The target is an ABM domain-containing protein from Betaproteobacteria.

Target sequence: MFARVTHVQAKPEKLAEIVALYNDSVLPVLQQLQGFKSTFLLTDPASGKGMSITLWETEADRLAGDSDPALRDPIVAVMPLLAAAPVAQGFDAISLT

Starting binder sequence: SNLADEDWNYSDEEIEAAAAFFAELRRREKAGESTAELLASVSKRRQKLFFRIVERLLDYFFA

Modelled complex:
Amino acid sequence: MFARVTHVQAKPEKLAEIVALYNDSVLPVLQQLQGFKSTFLLTDPASGKGMSITLWETEADRLAGDSDPALRDPIVAVMPLLAAAPVAQGFDAISLT
Amino acid sequence: SNLADEDWNYSDEEIEAAAAFFAELRRREKAGESTAELLASVSKRRQKLFFRIVERLLDYFFA
């Protein structure tokens, strides 16, 4: 199993809008992609920091998902809500439960 | 590092204008409306800038 972790810095007053866009626009796309398993969005409202964690069956599934054109429109919509460039990282994910 | 603040060097105006441009482009496409007037209202140089901003953002989200 493979994880993508994306760190975002929202404009603090816009964090709720980012959460709504993630739930309404990003999640429906992810749920249709090959090898998608689950996603989490962690937030710190005080700082506007967020962290999305998306789990995939394989690294190849994650890489194909990253290039899927259906994710473009949701990401364009979130762009003006950010205060800094996002930072993304890939990880092997090991379930301990 | 190489995708740091130096590579994301766009003003709030440029980012907001790019987002508005693509939102209106998509709205017209989905409605079956012509995009020609919208494209003509933005110089080719600014259109290139807007596409570059979005491609860079996608790189940051999915690198």
């Amino acid at each position: 199993m493979f994880a993508r972790v994306t760190h975002v810095q929202a404009k603090p007053e816009k964090l709720a809008e980012i959460v709504a866009l993630y739930n309404d626009s990003v999640l429906p796309v992810l749920q249709q992609l090959q090898g998608f398993k689950s996603t989490f969005l962690l937030t710190d409202p005080a700082s506007g920091k967020g962290m999305s964690i998306t789990l995939w069956e394989t690294e190849a599934d994650r890489l194909a998902g990253d290039s899927d054109p259906a994710l473009r429109d949701p990401i364009v919509a979130v762009m003006p809500l950010l205060a800094a460039a996002p930072v993304a990282q890939g990880f092997d994910a090991i379930s301990l439960t | 590092s190489n995708l740091a603040d130096e590579d994301w060097n766009y003003s709030d105006e440029e980012i907001e204008a790019a987002a508005a441009f693509f939102a209106e482009l998509r709205r017209r496409e989905k409605a079956g409306e012509s995009t020609a007037e919208l494209l003509a209202s933005v110089s080719k140089r600014r259109q290139k800038l807007f596409f570059r901003i979005v491609e860079r953002l996608l790189d940051y989200f999915f690198a």

All structures and binding outcomes here come from computation, and none has been measured.

## Step 1: L57D

Leu57, in the binder's third helix, rests against the target's Ile75, Met79 and Pro86. The modeled complex suggests that L57D greatly loosens binding compared with the starting design, our first baseline. The variant has no reliable bound pose, likely because burying a carboxylate among nonpolar side chains is costly. Leu57 stays.

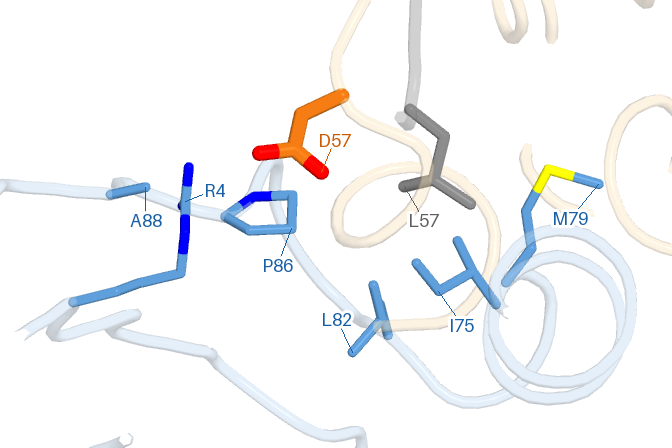
L57D near target Ile75, Met79 and Pro86, with the old side chain gray, the new one orange and target residues blue. Dashes in these pictures mark polar contacts in a single prediction; only those that persist from model to model count as bonds in the text.

## Step 2: F61R

One turn along, Phe61 makes a backbone hydrogen bond to target Arg4 and touches Thr6, Ile75, Val78, Leu82 and Pro86. F61R is predicted to impair binding. Its new contacts are uncertain, but this mostly hydrophobic patch is presumably a poor home for a charge, especially beside Arg4. Phe61 is kept.

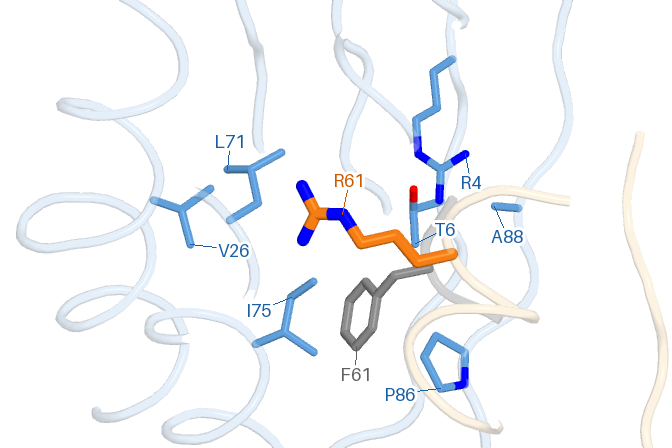
F61R among target Arg4, Thr6, Ile75 and Pro86.

## Step 3: Y60I

The neighboring binder residue, Tyr60, lies over Ala85 and Pro86 in a target loop. Predicted engagement of the target wanes with Y60I, so tyrosine remains. The model cannot place this variant with confidence; a flat ring may simply cover proline better than a short, branched side chain does.

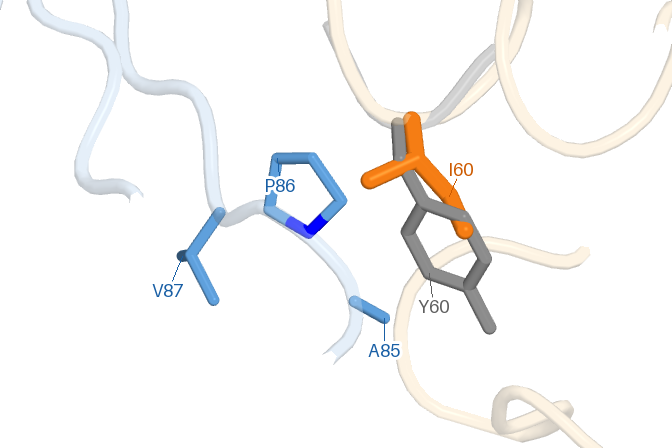
Y60I beside target Ala85, Pro86 and Val87.

## Step 4: F62Y

Phe62, in the binder's C-terminal tail, contacts target Asp66, Leu71 and Ile75. The model suggests that F62Y leaves binding about the same. Tyrosine sits against the polar Asp66 and Ser67, while binder Phe61 loses touch with target Val78 and Leu82. The rearrangement seems to be an even trade, and the baseline holds.

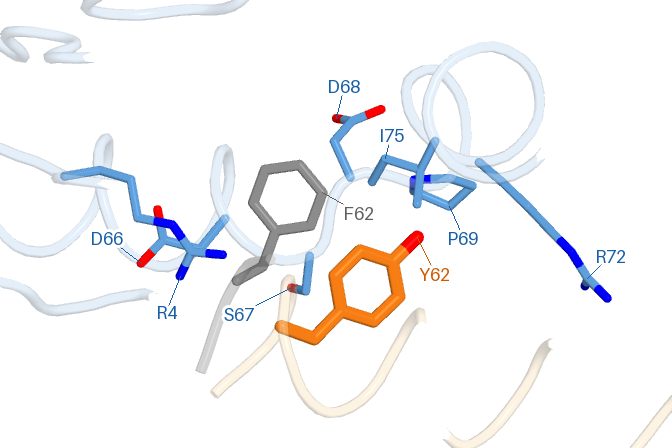
F62Y with target Asp66, Ser67 and Ile75.

## Step 5: A19D

Ala19, in the binder's first helix, sits against target Pro80. A19D probably impairs binding severely, going by the prediction. No dependable pose emerges. A spot that suits a methyl group likely offers neither the room nor the water that aspartate needs, and alanine stays.

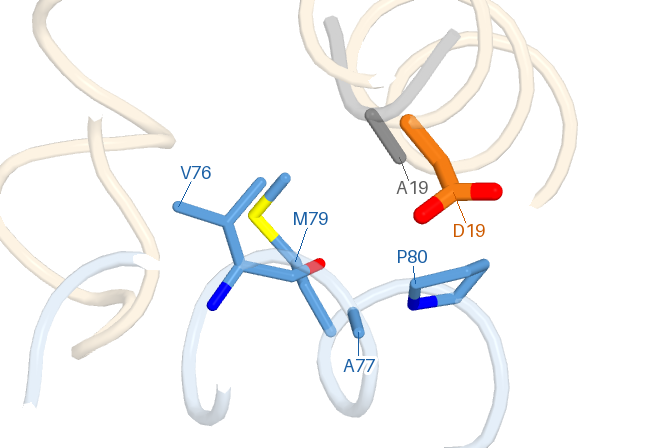
A19D near target Val76, Met79 and Pro80.

## Step 6: I15L

A turn earlier in that helix, Ile15 touches target Met79 and Pro80. Computed engagement is essentially unchanged with I15L. Leucine reaches the same residues, as you might expect from a nonpolar side chain of equal size, although binder Phe61 slips away from target Leu82. The mutation is not carried forward.

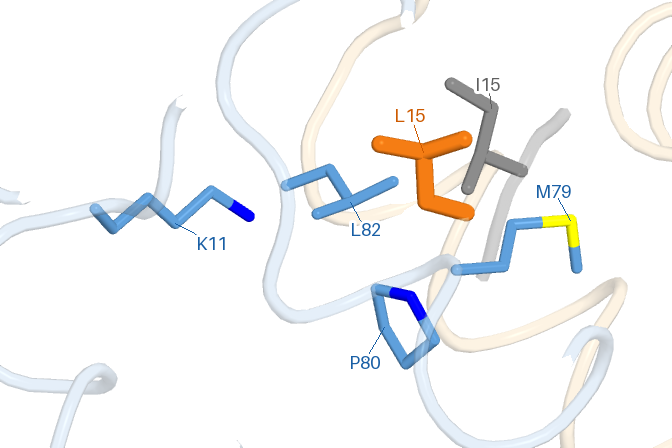
I15L beside target Met79 and Pro80.

## Step 7: L57R

Back at binder Leu57, this mutation puts a positive charge where leucine meets target Ile75, Met79 and Pro86. The modeled complex suggests that L57R loosens binding sharply, and it is dropped. As with aspartate, the pose is unreliable. Since both charges fare badly, the site appears to need hydrophobic character.

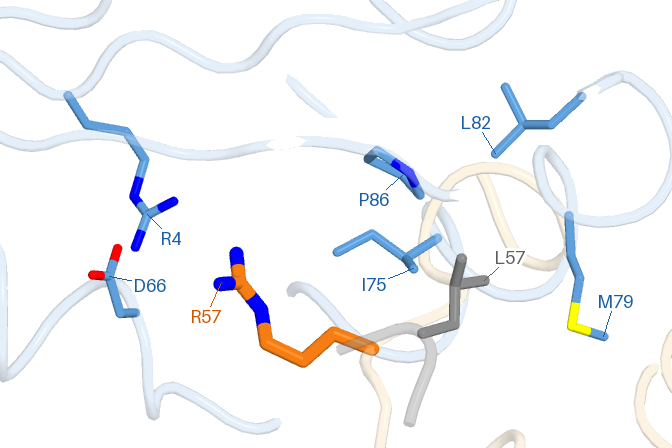
L57R among target Ile75, Met79 and Pro86.

## Step 8: F62Q

Here an amide replaces the binder's Phe62 ring, which leans on target Asp66, Leu71 and Ile75. F62Q is predicted to improve binding and joins the baseline. Gln62 hydrogen-bonds to the backbone of Asp66, and binder Ala63 gains contact with target Ala88 and Gln89, though binder Phe61 lets go of target Leu82. A flexible polar residue may suit this edge of the site and help the tail settle.

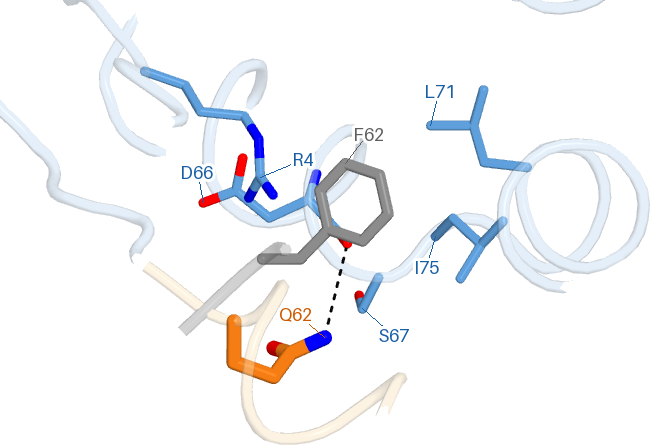
F62Q with target Asp66, Ser67, Leu71 and Ile75.

## Step 9: R26H

Arg26, in the binder's first helix, lies against target Asp73 and forms a salt bridge with it. Modeled engagement weakens in the R26H variant. Histidine still touches Asp73 and hydrogen-bonds to it, but is shorter and mostly neutral, so the missing charge pair is the likely cost. Arginine is retained.

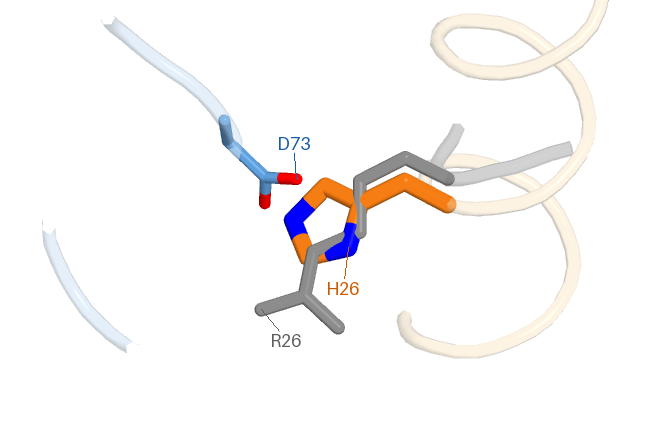
R26H facing target Asp73.

## Step 10: I15W

This mutation enlarges binder Ile15, next to target Met79 and Pro80. The model suggests that I15W binds far more loosely than the baseline. There is no trustworthy pose to inspect, but with leucine tolerated here, the bulk of the indole is the natural suspect. Ile15 stays.

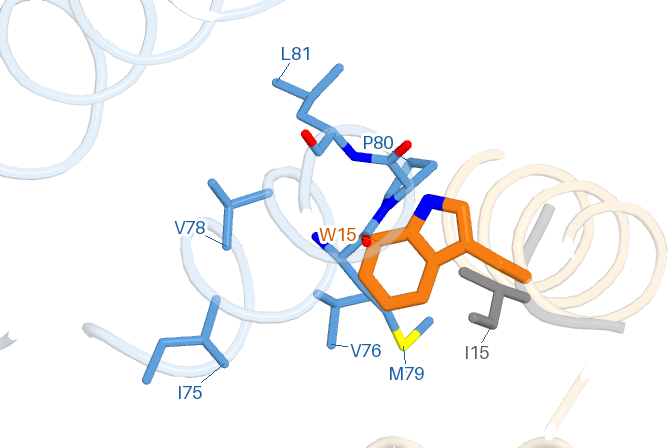
I15W near target Val76, Met79 and Pro80.

## Step 11: I53W

Ile53, in the binder's third helix, touches only target Met79. I53W is expected to impair binding heavily and is set aside. The model finds no convincing arrangement for this complex. Tryptophan might crowd Met79 or disturb the packing of the binder's own helices, and the contacts cannot settle which.

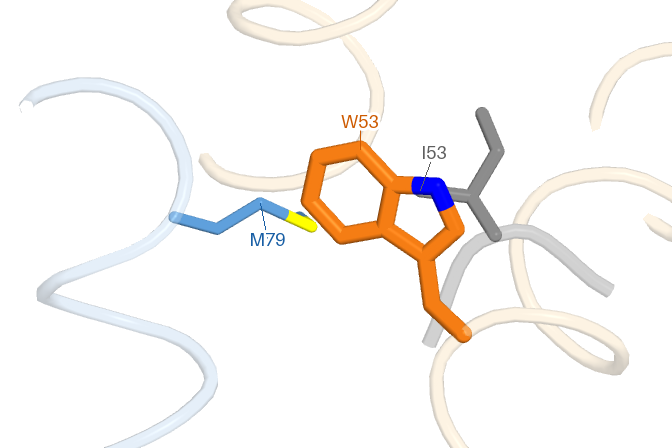
I53W beside target Met79.

## Step 12: F22Y

In the current baseline, Phe22 of the binder's first helix only grazes target Val76. Predicted engagement intensifies with F22Y, which is carried forward. Tyr22 hydrogen-bonds to target Asp73 and rests against both Asp73 and Val76, so the hydroxyl plausibly anchors a ring that had little to hold.

Other contacts shift too. Binder Glu55 forms a salt bridge with target Arg72, binder Leu58 reaches target Val76, and binder Trp8 trades target Met79 for Pro86. Meanwhile, binder Ile53 and Leu57 lose target Met79 and Ile75, respectively.

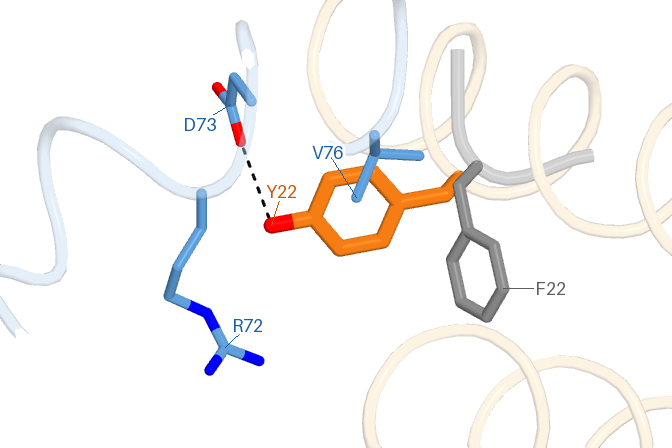
F22Y with target Arg72, Asp73 and Val76.

## Step 13: E16L

Glu16, in the binder's first helix, makes only glancing contact with target Lys11 and Pro80. The modeled complex suggests that E16L loosens binding. Yet Leu16 settles against Pro80, binder Phe61 regains target Leu82, and binder Gln62 touches target Asp66 and hydrogen-bonds to the Asp68 backbone. These gains do not explain the result; perhaps a longer-range attraction to Lys11 is lost. Glu16 is kept.

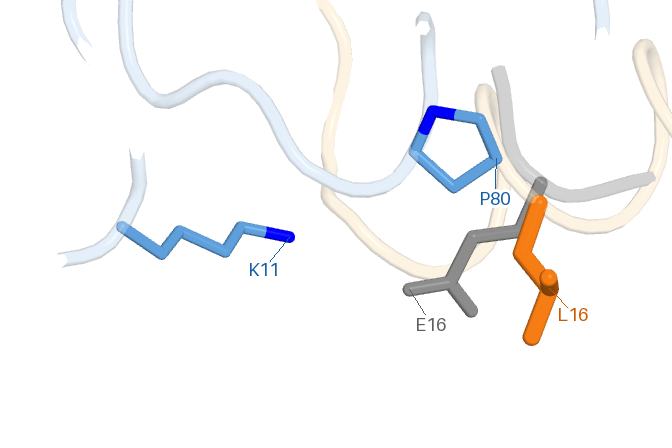
E16L near target Lys11 and Pro80.

## Step 14: A23L

Binder Ala23, also in the first helix, has no consistent contact with the target. A23L probably improves binding, according to the model. Leucine reaches Asp73, Val76 and Ala77 on the target helix, apparently filling space that a methyl group leaves empty. The baseline now carries A23L along with F22Y and F62Q.

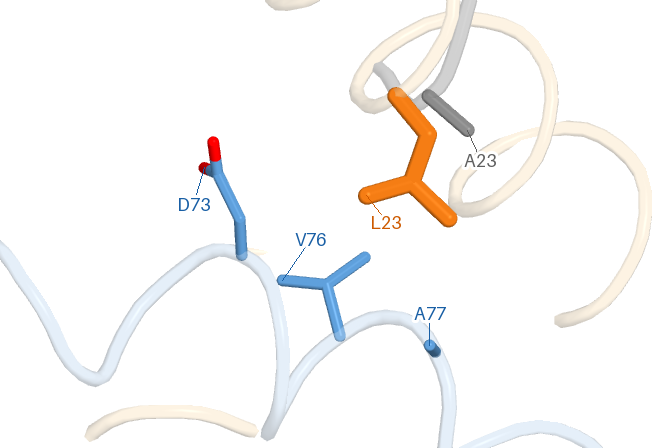
A23L facing target Asp73, Val76 and Ala77.

## Step 15: L58D

Leu58, in the binder's third helix, nestles among target Arg72, Ile75, Val76 and Met79. Computed engagement falls steeply with L58D, and no credible pose remains. Any attraction to Arg72 presumably cannot repay the loss of nonpolar packing and the burial of a charge. Leucine stays.

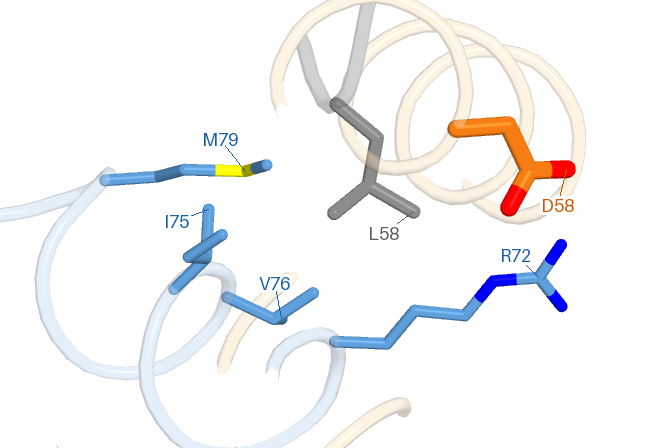
L58D among target Arg72, Ile75, Val76 and Met79.

## Step 16: L23V

This mutation shortens the binder's Leu23, which spans target Asp73, Val76 and Ala77. The model suggests that L23V loosens binding. Valine keeps only Ala77, although binder Val54 picks up target Val76. Reach seems to matter here, and valine is also less comfortable in a helix. Leu23 is retained.

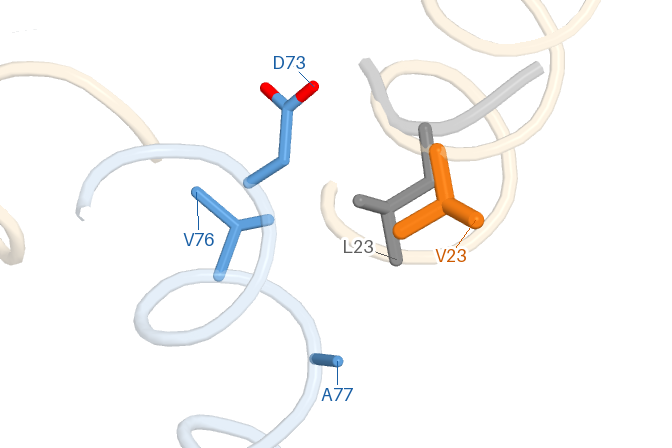
L23V beside target Asp73, Val76 and Ala77.

## Step 17: L3I

Leu3, in the binder's N-terminal loop, just brushes target Ala84 and Ala85. L3I is predicted to make no real difference to binding. Isoleucine forms no lasting contact, which suggests that this position contributes little with either residue. The baseline is unchanged.

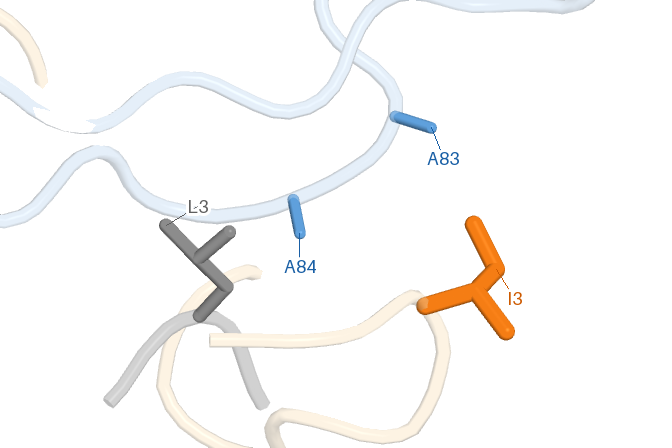
L3I near target Ala83 and Ala84.

## Step 18: F61V

Binder Phe61 now touches target Thr6, Ile75, Leu82 and Pro86, alongside its backbone hydrogen bond to Arg4. Modeled engagement persists at about the same level with F61V. Valine keeps the hydrogen bond, Ile75 and Pro86, but gives up Thr6 and Leu82, and binder Leu58 loses target Met79. Taken with F61R, this implies that being nonpolar matters more than being aromatic here. The baseline keeps Phe61.

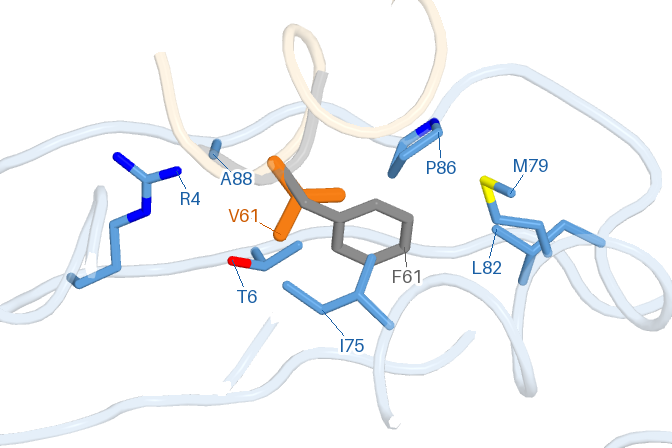
F61V among target Arg4, Thr6, Ile75 and Pro86.

## What this target wants from a binder

The best design overall carries F22Y, A23L and F62Q, and is predicted to bind far better than the start, with a confidently modeled interface.

Final binder sequence: SNLADEDWNYSDEEIEAAAAFYLELRRREKAGESTAELLASVSKRRQKLFFRIVERLLDYFQA

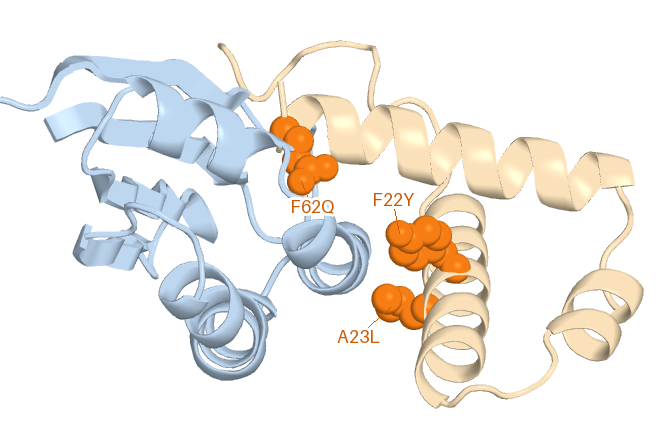
The whole final complex, with the target pale blue, the binder pale orange and the side chains from F22Y, A23L and F62Q as orange spheres.

The predictions favor a nonpolar face over the target's Ile75, Val76, Met79, Pro80 and Pro86. On the binder, that means leucine at 57 and 58, a small residue at 19, isoleucine or leucine at 15, and phenylalanine or valine at 61. Binder Tyr60 and Trp8 cover the target loop around Ala85, though Trp8 is untested by mutation.

Around target Asp73, the model prefers binder Tyr22 for its hydrogen bond, Leu23 for its reach and Arg26 for its salt bridge, with Lys30 also pairing there. At the edges, it favors keeping binder Glu16 near target Lys11, which pairs with binder Asp12, and glutamine at 62, which ends up against target Ser67.

The changes to avoid, by these predictions, are charges at binder positions 19, 57, 58 and 61, tryptophan at 15 or 53, and swaps that remove the ring at 60, the reach at 23 or the charge at 16 or 26.